Side-chain swaps in a nanobody against a Sinorhizobium BON domain-containing protein

The target is a BON domain-containing protein from Sinorhizobium: MILVTHDPSRQNCQGSDSASLIASVRCAIASEVPFDVTNLSYRVLGDSIVIEGNVVKRSDAELIHRIAEDIAGQGRVIMRVGGINH

The starting nanobody, numbered sequentially rather than by an antibody scheme, is: QVQLVESGGGVVQAGGSLRLSCAASGSDISNYFMAWYRQAPGNVRRLVAAISSRNGNTNYEDSVRGRFTISRDNAENTVSLQMNSLKPEDTAIYYCNVLSVDYDTGSVSSSWGQGTQVTVSS

A model of the two together, with the target as the first chain:
């Protein structure tokens, strides 16, 4: 219920306490990529982060993956991000 | 290749202060993403504070906002974390991290320090 009244995807590098790994990964991505990532969603699945959504280029998805793995750990990122254009 | 050395950790009573410092060598980090993370036993490493490479904006974990201040000194090639009003729940290993993104090549370059222990006693 608390998360329903808060939209952390818009401005805040920090999420709720239950999403601290997500907040860390989201902050690094939002801070460091030169393209819009506000439509990405993040959730925890076991020991991994799942990142979902769309970006313009496949290479942008690859960059997101590399940043996320740096923070979360190798093999701990599941990408479900498609490219809109190539 | 950037090498990072943290210092300033230790044992302090609740309500006290510590200043962590992270000295970089090997490259100039003035345009890097710079961050402090912490990891308590049995927990994942989580962001404490960061400086964005693009605009220099600072961001803080909600539980430390108003108590901790991240800063950088480009002349000394360092990033620091001033920690005031320390609480027992701030006890953790603190890690310095710098990250550089080269969008043209798709490269991500990062370095992590070895960590410095901060212990806050009641």
């Amino acid at each position: 219920m608390i998360l329903v009244t808060h939209d952390p995807s818009r401005q805040n590098c920090q999420g709720s306490d239950s999403a601290s790994l997500i907040a860390s990964v989201r902050c690094a991505i939002a801070s460091e990529v030169p393209f819009d990532v506000t439509n990405l969603s993040y959730r925890v699945l076991g020991d991994s982060i799942v990142i979902e959504g769309n970006v313009v280029k496949r290479s942008d998805a690859e960059l997101i993956h590399r940043i996320a793995e740096d923070i979360a750990g190798q093999g701990r990122v599941i990408m479900r991000v498609g490219g809109i254009n190539h | 290749q950037v090498q990072l050395v943290e210092s300033g950790g230790g044992v302090v009573q609740a309500g006290g202060s510590l200043r962590l410092s992270c000295a970089a060598s090997g490259s100039d980090i003035s345009n890097y993403f710079m961050a402090w993370y912490r990891q308590a036993p049995g927990n994942v490493r989580r962001l404490v504070a960061a400086i964005s490479s693009r605009n220099g904006n600072t961001n803080y974990e909600d539980s430390v906002r108003g108590r901790f201040t991240i800063s950088r000194d480009n002349a000394e090639n360092t990033v620091s974390l001033q920690m005031n009003s320390l609480k027992p729940e701030d006890t953790a290993i603190y890690y310095c991290n710098v990250l550089s993104v080269d969008y043209d090549t798709g490269s991500v370059s990062s370095s992590w320090g070895q960590g410095t222990q901060v212990t806050v006693s009641s």

Every structure and every change in binding described here is a computed prediction, not a measurement.

The first variant carries R54K in CDR2, where the nanobody's Arg54 hydrogen-bonds to the backbone of target Ser31. Predicted affinity is essentially unchanged, so the starting design remains the parent sequence, on which the next swap is made. Lys54 only grazes Ser31, which suggests that the hydrogen bond adds little in this pose.

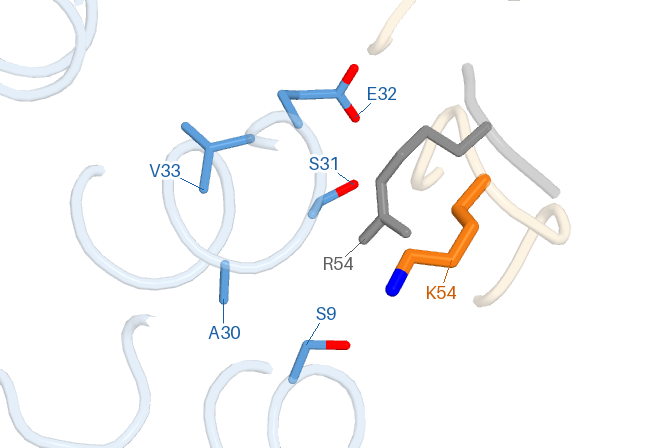
R54K beside target Ser31, Glu32 and Val33, with the old side chain gray, the new one orange and target residues blue. The close-ups each come from a single predicted structure, whose polar contacts are dashed; only those that persist from model to model count as bonds in the text.

The next variant pairs F33Y in CDR1 with Y103R in CDR3. Phe33 rests on target Ala28, Ser31 and Glu32, while Tyr103 touches target Pro34, Phe35 and Leu63 and hydrogen-bonds to Asp60. Predicted affinity increases, and both swaps enter the parent sequence. In a shifted pose, Tyr33 keeps the old ring's contacts and adds target Cys27. Arg103 still touches Pro34 and now holds target Glu32 through a salt bridge and a hydrogen bond to its backbone. Charge pairing and broader ring contact may both help, but their contributions cannot be separated.

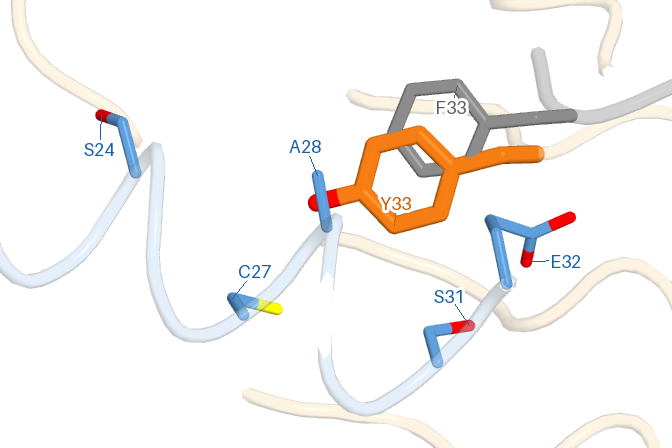
F33Y with target Cys27, Ala28, Ser31 and Glu32.

R54W replaces an arginine that now only brushes target Val33 and Pro34. Predicted affinity decreases, and the swap is dropped. Trp54 lies against target Pro8 instead, so the bulky ring may fit poorly beside the loop that arginine approaches.

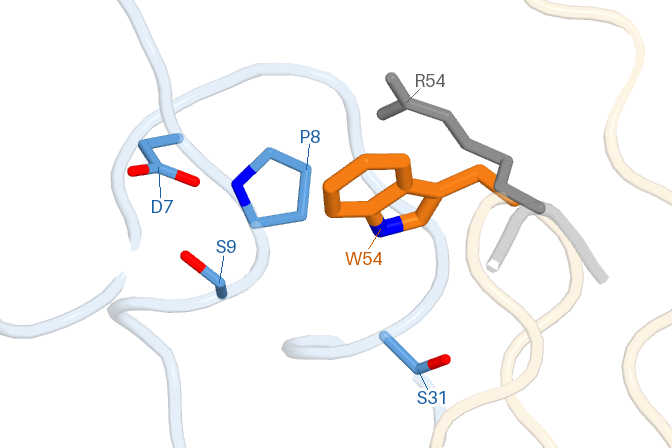
R54W with target Asp7, Pro8, Ser9 and Ser31.

R103K and S109I come together in CDR3, where Arg103 pairs with target Glu32 and Ser109 lightly touches target Asp70. A large decrease in predicted affinity rules the pair out. Neither new residue holds a stable contact, the pose moves, and the nanobody's Val108 leaves target Ile67 and Asp70. Lysine keeps the charge but may lack the geometry to grip both the side chain and backbone of Glu32, though the isoleucine could also be responsible.

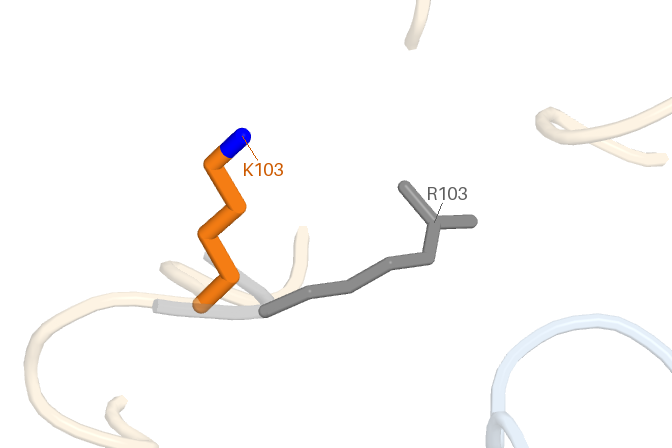
R103K, with the parent nanobody overlaid on the variant's pose.

Another variant combines Y33R with S107V. Tyr33 covers target Cys27, Ala28, Ser31 and Glu32, whereas Ser107 in CDR3 hardly reaches target Arg66. Predicted affinity decreases sharply, and the parent sequence stands. No reliable bound arrangement emerges, so new contacts cannot be read. Trading a flat ring for a flexible, charged chain is a plausible cause, but S107V is not tested alone.

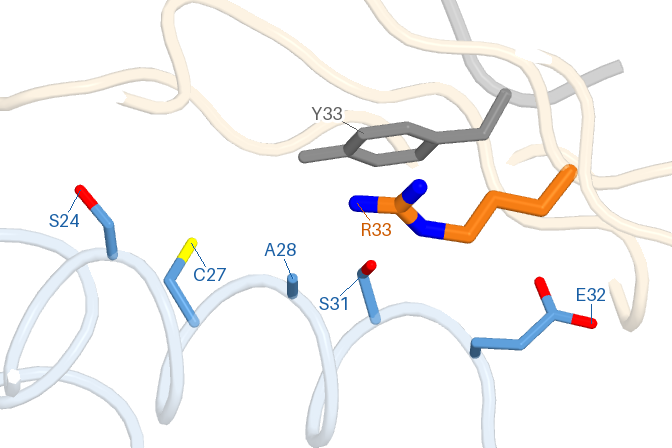
Y33R with target Cys27, Ala28, Ser31 and Glu32.

V108N changes the CDR3 valine that sits against Arg66, Ile67 and Asp70 on a target helix. The result is a steep decrease in predicted affinity, so valine stays. The variant's placement on the target is uncertain. Asparagine is close to valine in size, but its polar amide probably suits Ile67 and the nonpolar stem of Arg66 poorly.

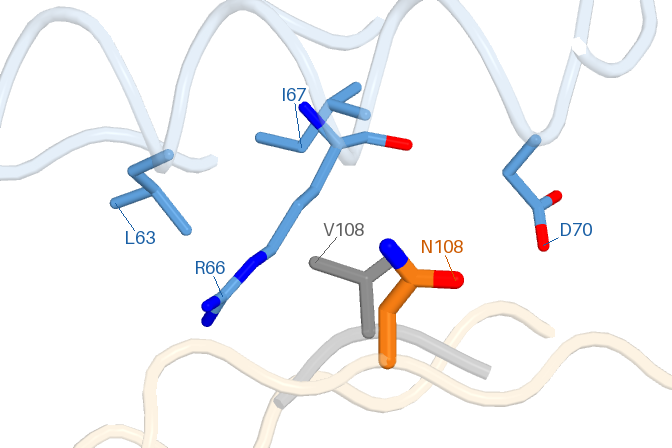
V108N with target Leu63, Arg66, Ile67 and Asp70.

R54M and S110H alter two loops at once. Arg54 skims target Val33 and Pro34, and Ser110 in CDR3 hydrogen-bonds to target Asp70. Predicted affinity decreases greatly, and neither swap is kept. There is no dependable model of the complex. Histidine may be too large to reproduce serine's hydrogen bond, although the methionine could share the blame.

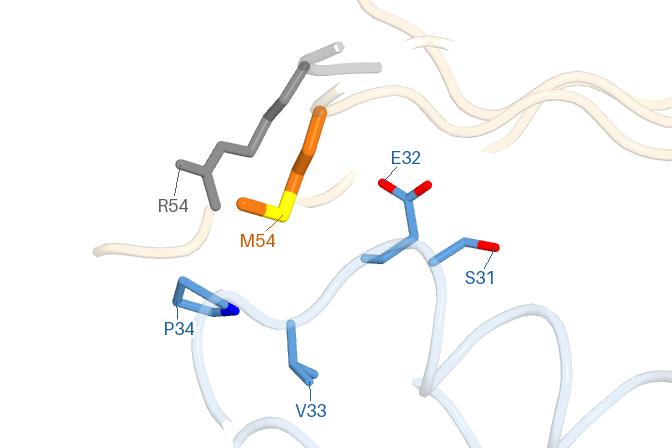
R54M with target Ser31, Glu32, Val33 and Pro34.

V108G and S109T change neighbours in CDR3: the valine lying on target Arg66, Ile67 and Asp70, and the serine at the edge of Asp70. Here predicted affinity decreases by a wide margin, leaving the parent sequence in place. The binding mode is unresolved. Glycine removes the nonpolar side chain altogether, an explanation that agrees with V108N but does not exclude an effect of the threonine.

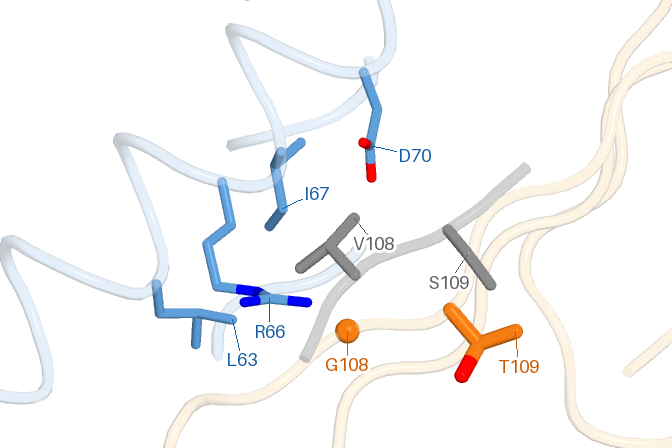
V108G and S109T with target Leu63, Arg66, Ile67 and Asp70.

S53R replaces a CDR2 serine that hydrogen-bonds to target Glu32 through both backbone and side chain. Predicted affinity decreases, and the variant is set aside. Arg53 forms a salt bridge with Glu32, but the pose shifts and the nanobody's Arg103 loses its own. The two arginines appear to compete for one carboxylate, so a new salt bridge need not be a net gain.

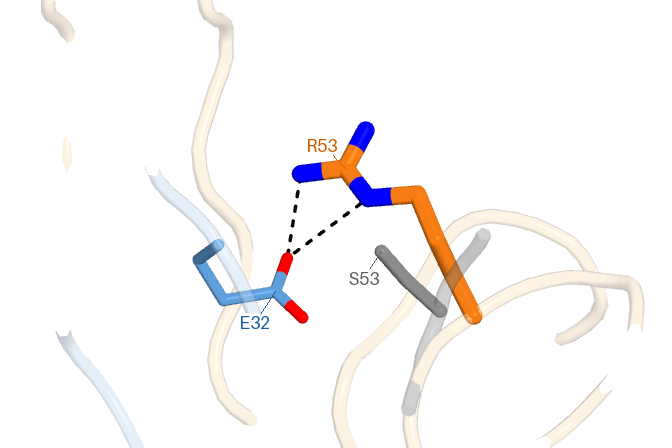
S53R with target Glu32.

Y33P puts proline where the CDR1 tyrosine spans target Cys27, Ala28, Ser31 and Glu32. Predicted affinity decreases severely, and tyrosine is retained. The variant cannot be placed on the target with any certainty. Proline lacks the broad aromatic face and restricts the backbone, and either could matter.

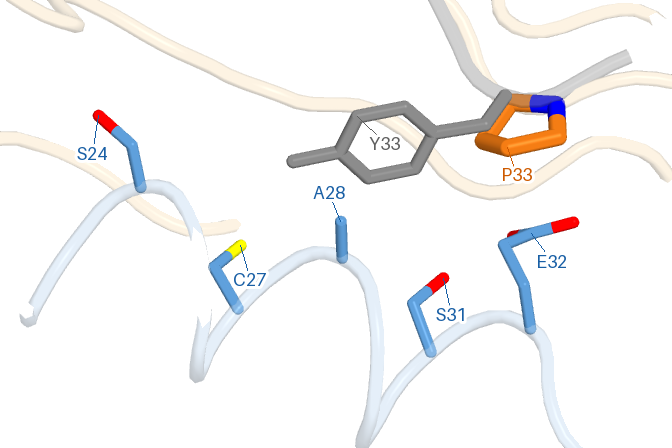
Y33P with target Cys27, Ala28, Ser31 and Glu32.

Y33V exchanges the same tyrosine, on the same helical patch, for a small branched side chain. This too brings a large decrease in predicted affinity and is discarded. No trustworthy complex is available to inspect, but valine is probably unable to cover the surface that the ring does.

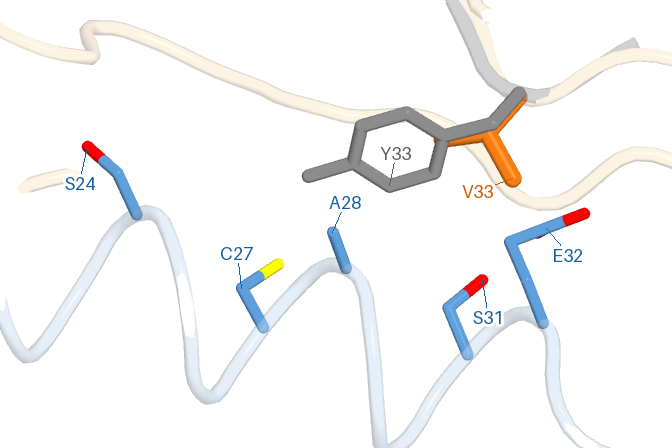
Y33V with target Cys27, Ala28, Ser31 and Glu32.

Y33L offers a longer aliphatic side chain to the target residues under Tyr33. Again predicted affinity decreases sharply, with no well-defined pose, and the parent sequence is unchanged. Since phenylalanine and tyrosine both support a modelled interface, a flat aromatic shape seems to matter more than hydrophobicity alone.

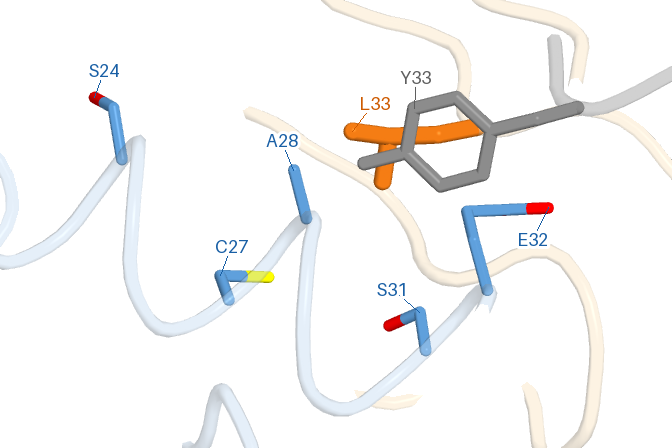
Y33L with target Cys27, Ala28, Ser31 and Glu32.

G106P replaces a CDR3 glycine whose backbone hydrogen-bonds to target Arg66. Predicted affinity increases, and this variant becomes the parent sequence. Pro106 gives up that bond and nestles against target Glu62 and Leu63. The nanobody's Arg103 also gains contact with Leu63, and its Arg54 settles onto target Val33. Proline probably helps by adding nonpolar surface and stiffening the loop in a shape that fits the helix.

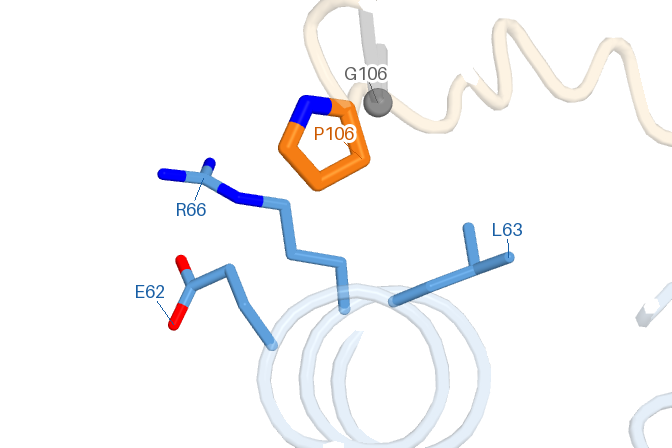
G106P with target Glu62, Leu63 and Arg66.

R103G removes the side chain that bonds to target Glu32 and leans on Pro34 and Leu63. Predicted affinity decreases heavily, so arginine stays. The nanobody finds no convincing position on the target. This single swap shows the importance of position 103 in the predictions, probably through its contacts, though glycine may also loosen the loop.

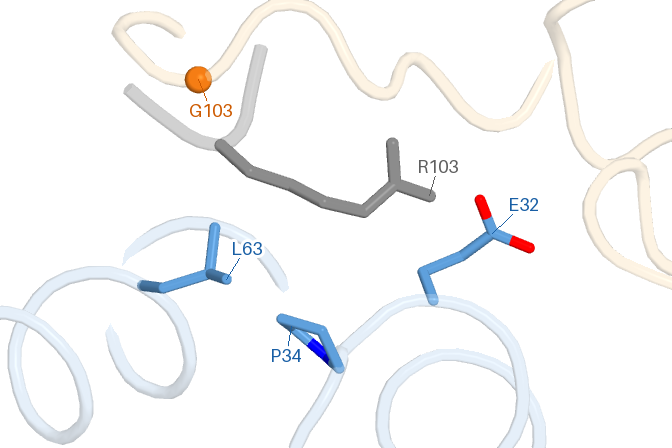
R103G with target Glu32, Pro34 and Leu63.

S53G removes the hydroxyl-bearing side chain of Ser53, which joins its own backbone in hydrogen bonding to target Glu32. An increase in predicted affinity carries the swap into the parent sequence. Gly53 keeps the backbone bond, and the nanobody's neighbouring Ser52 gains a hydrogen bond to Glu32. Glycine may give the loop room to adjust, letting Ser52 take over from the lost hydroxyl.

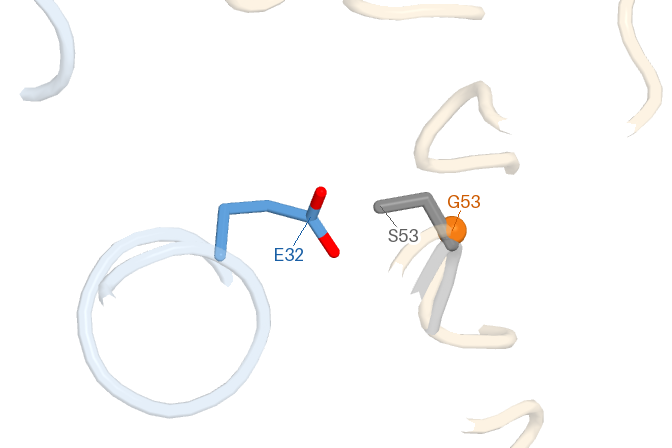
S53G with target Glu32.

R103S is combined with S109E. Arg103 engages target Glu32, Pro34 and Leu63, while Ser109 has only a glancing contact with target Asp70. Predicted affinity decreases steeply, and both swaps are rejected. Neither new residue stays in touch with the target. As the pose shifts, the nanobody's Tyr37 leaves target Ser24, and its Val108 leaves Ile67 and Asp70. Losing arginine could be enough, given R103G, and repulsion between Glu109 and target Asp70 may add to the cost.

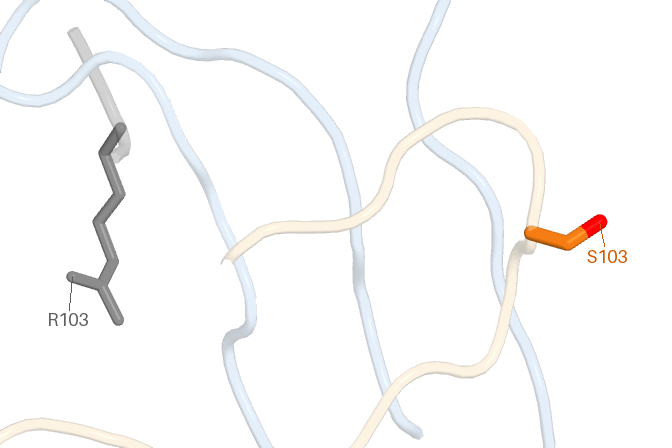
R103S, with the parent nanobody overlaid on the variant's pose.

Y33S keeps a hydroxyl but removes the ring lying across target Cys27, Ala28, Ser31 and Glu32. The decrease in predicted affinity is large, and the swap is not kept. No clear binding mode emerges. As with the other nonaromatic replacements, the missing ring is the likely cause.

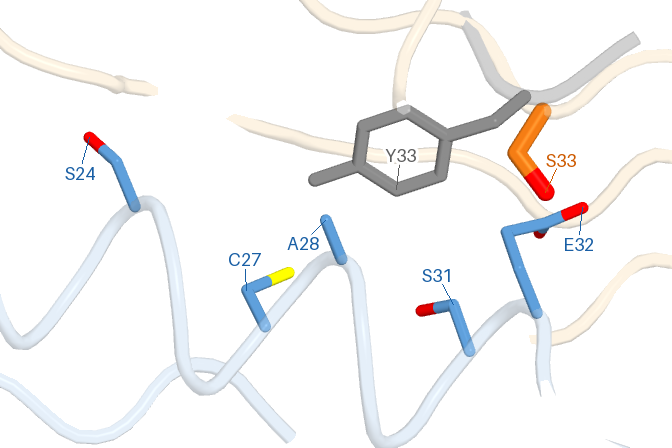
Y33S with target Cys27, Ala28, Ser31 and Glu32.

The best design carries F33Y, S53G, Y103R and G106P. Its predicted affinity is far higher than that of the starting nanobody, and its interface is modelled with confidence.

Its sequence is: QVQLVESGGGVVQAGGSLRLSCAASGSDISNYYMAWYRQAPGNVRRLVAAISGRNGNTNYEDSVRGRFTISRDNAENTVSLQMNSLKPEDTAIYYCNVLSVDRDTPSVSSSWGQGTQVTVSS

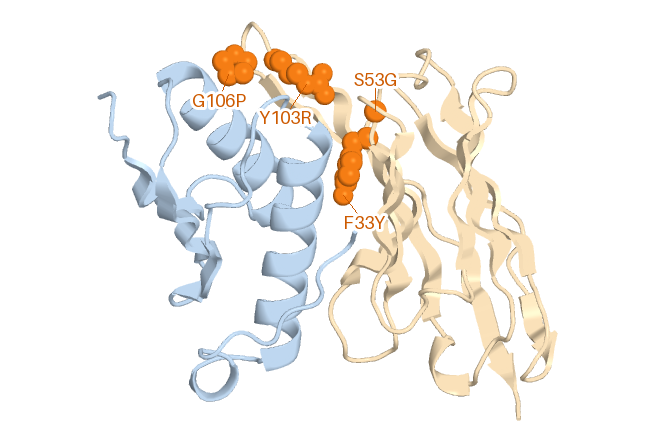
The final complex, with the target pale blue, the nanobody pale orange and the side chains that differ from the start as orange spheres.

The predictions favor a binder that surrounds target Glu32 and covers two helical surfaces. Around Glu32, they favor arginine at nanobody position 103, with hydrogen bonds from Ser52 and the backbone of a glycine at 53. Nearby, Arg54 bonds to the backbone of target Ser31 and Val33, although lysine does about as well in the starting design. The target helix bearing Cys27, Ala28 and Ser31 calls for an aromatic ring at nanobody position 33. The helical stretch from target Glu62 to Asp70 suits compact nonpolar residues, the nanobody's Pro106 and Val108, with Ser110 supplying a hydrogen bond to Asp70.

On the nanobody, the predictions argue against nonaromatic residues at 33, a competing arginine at 53, tryptophan at 54, glycine at 103 and a polar amide at 108. Lysine or serine at 103, glycine at 108 and histidine at 110 also look unfavorable, though each is seen only alongside another swap.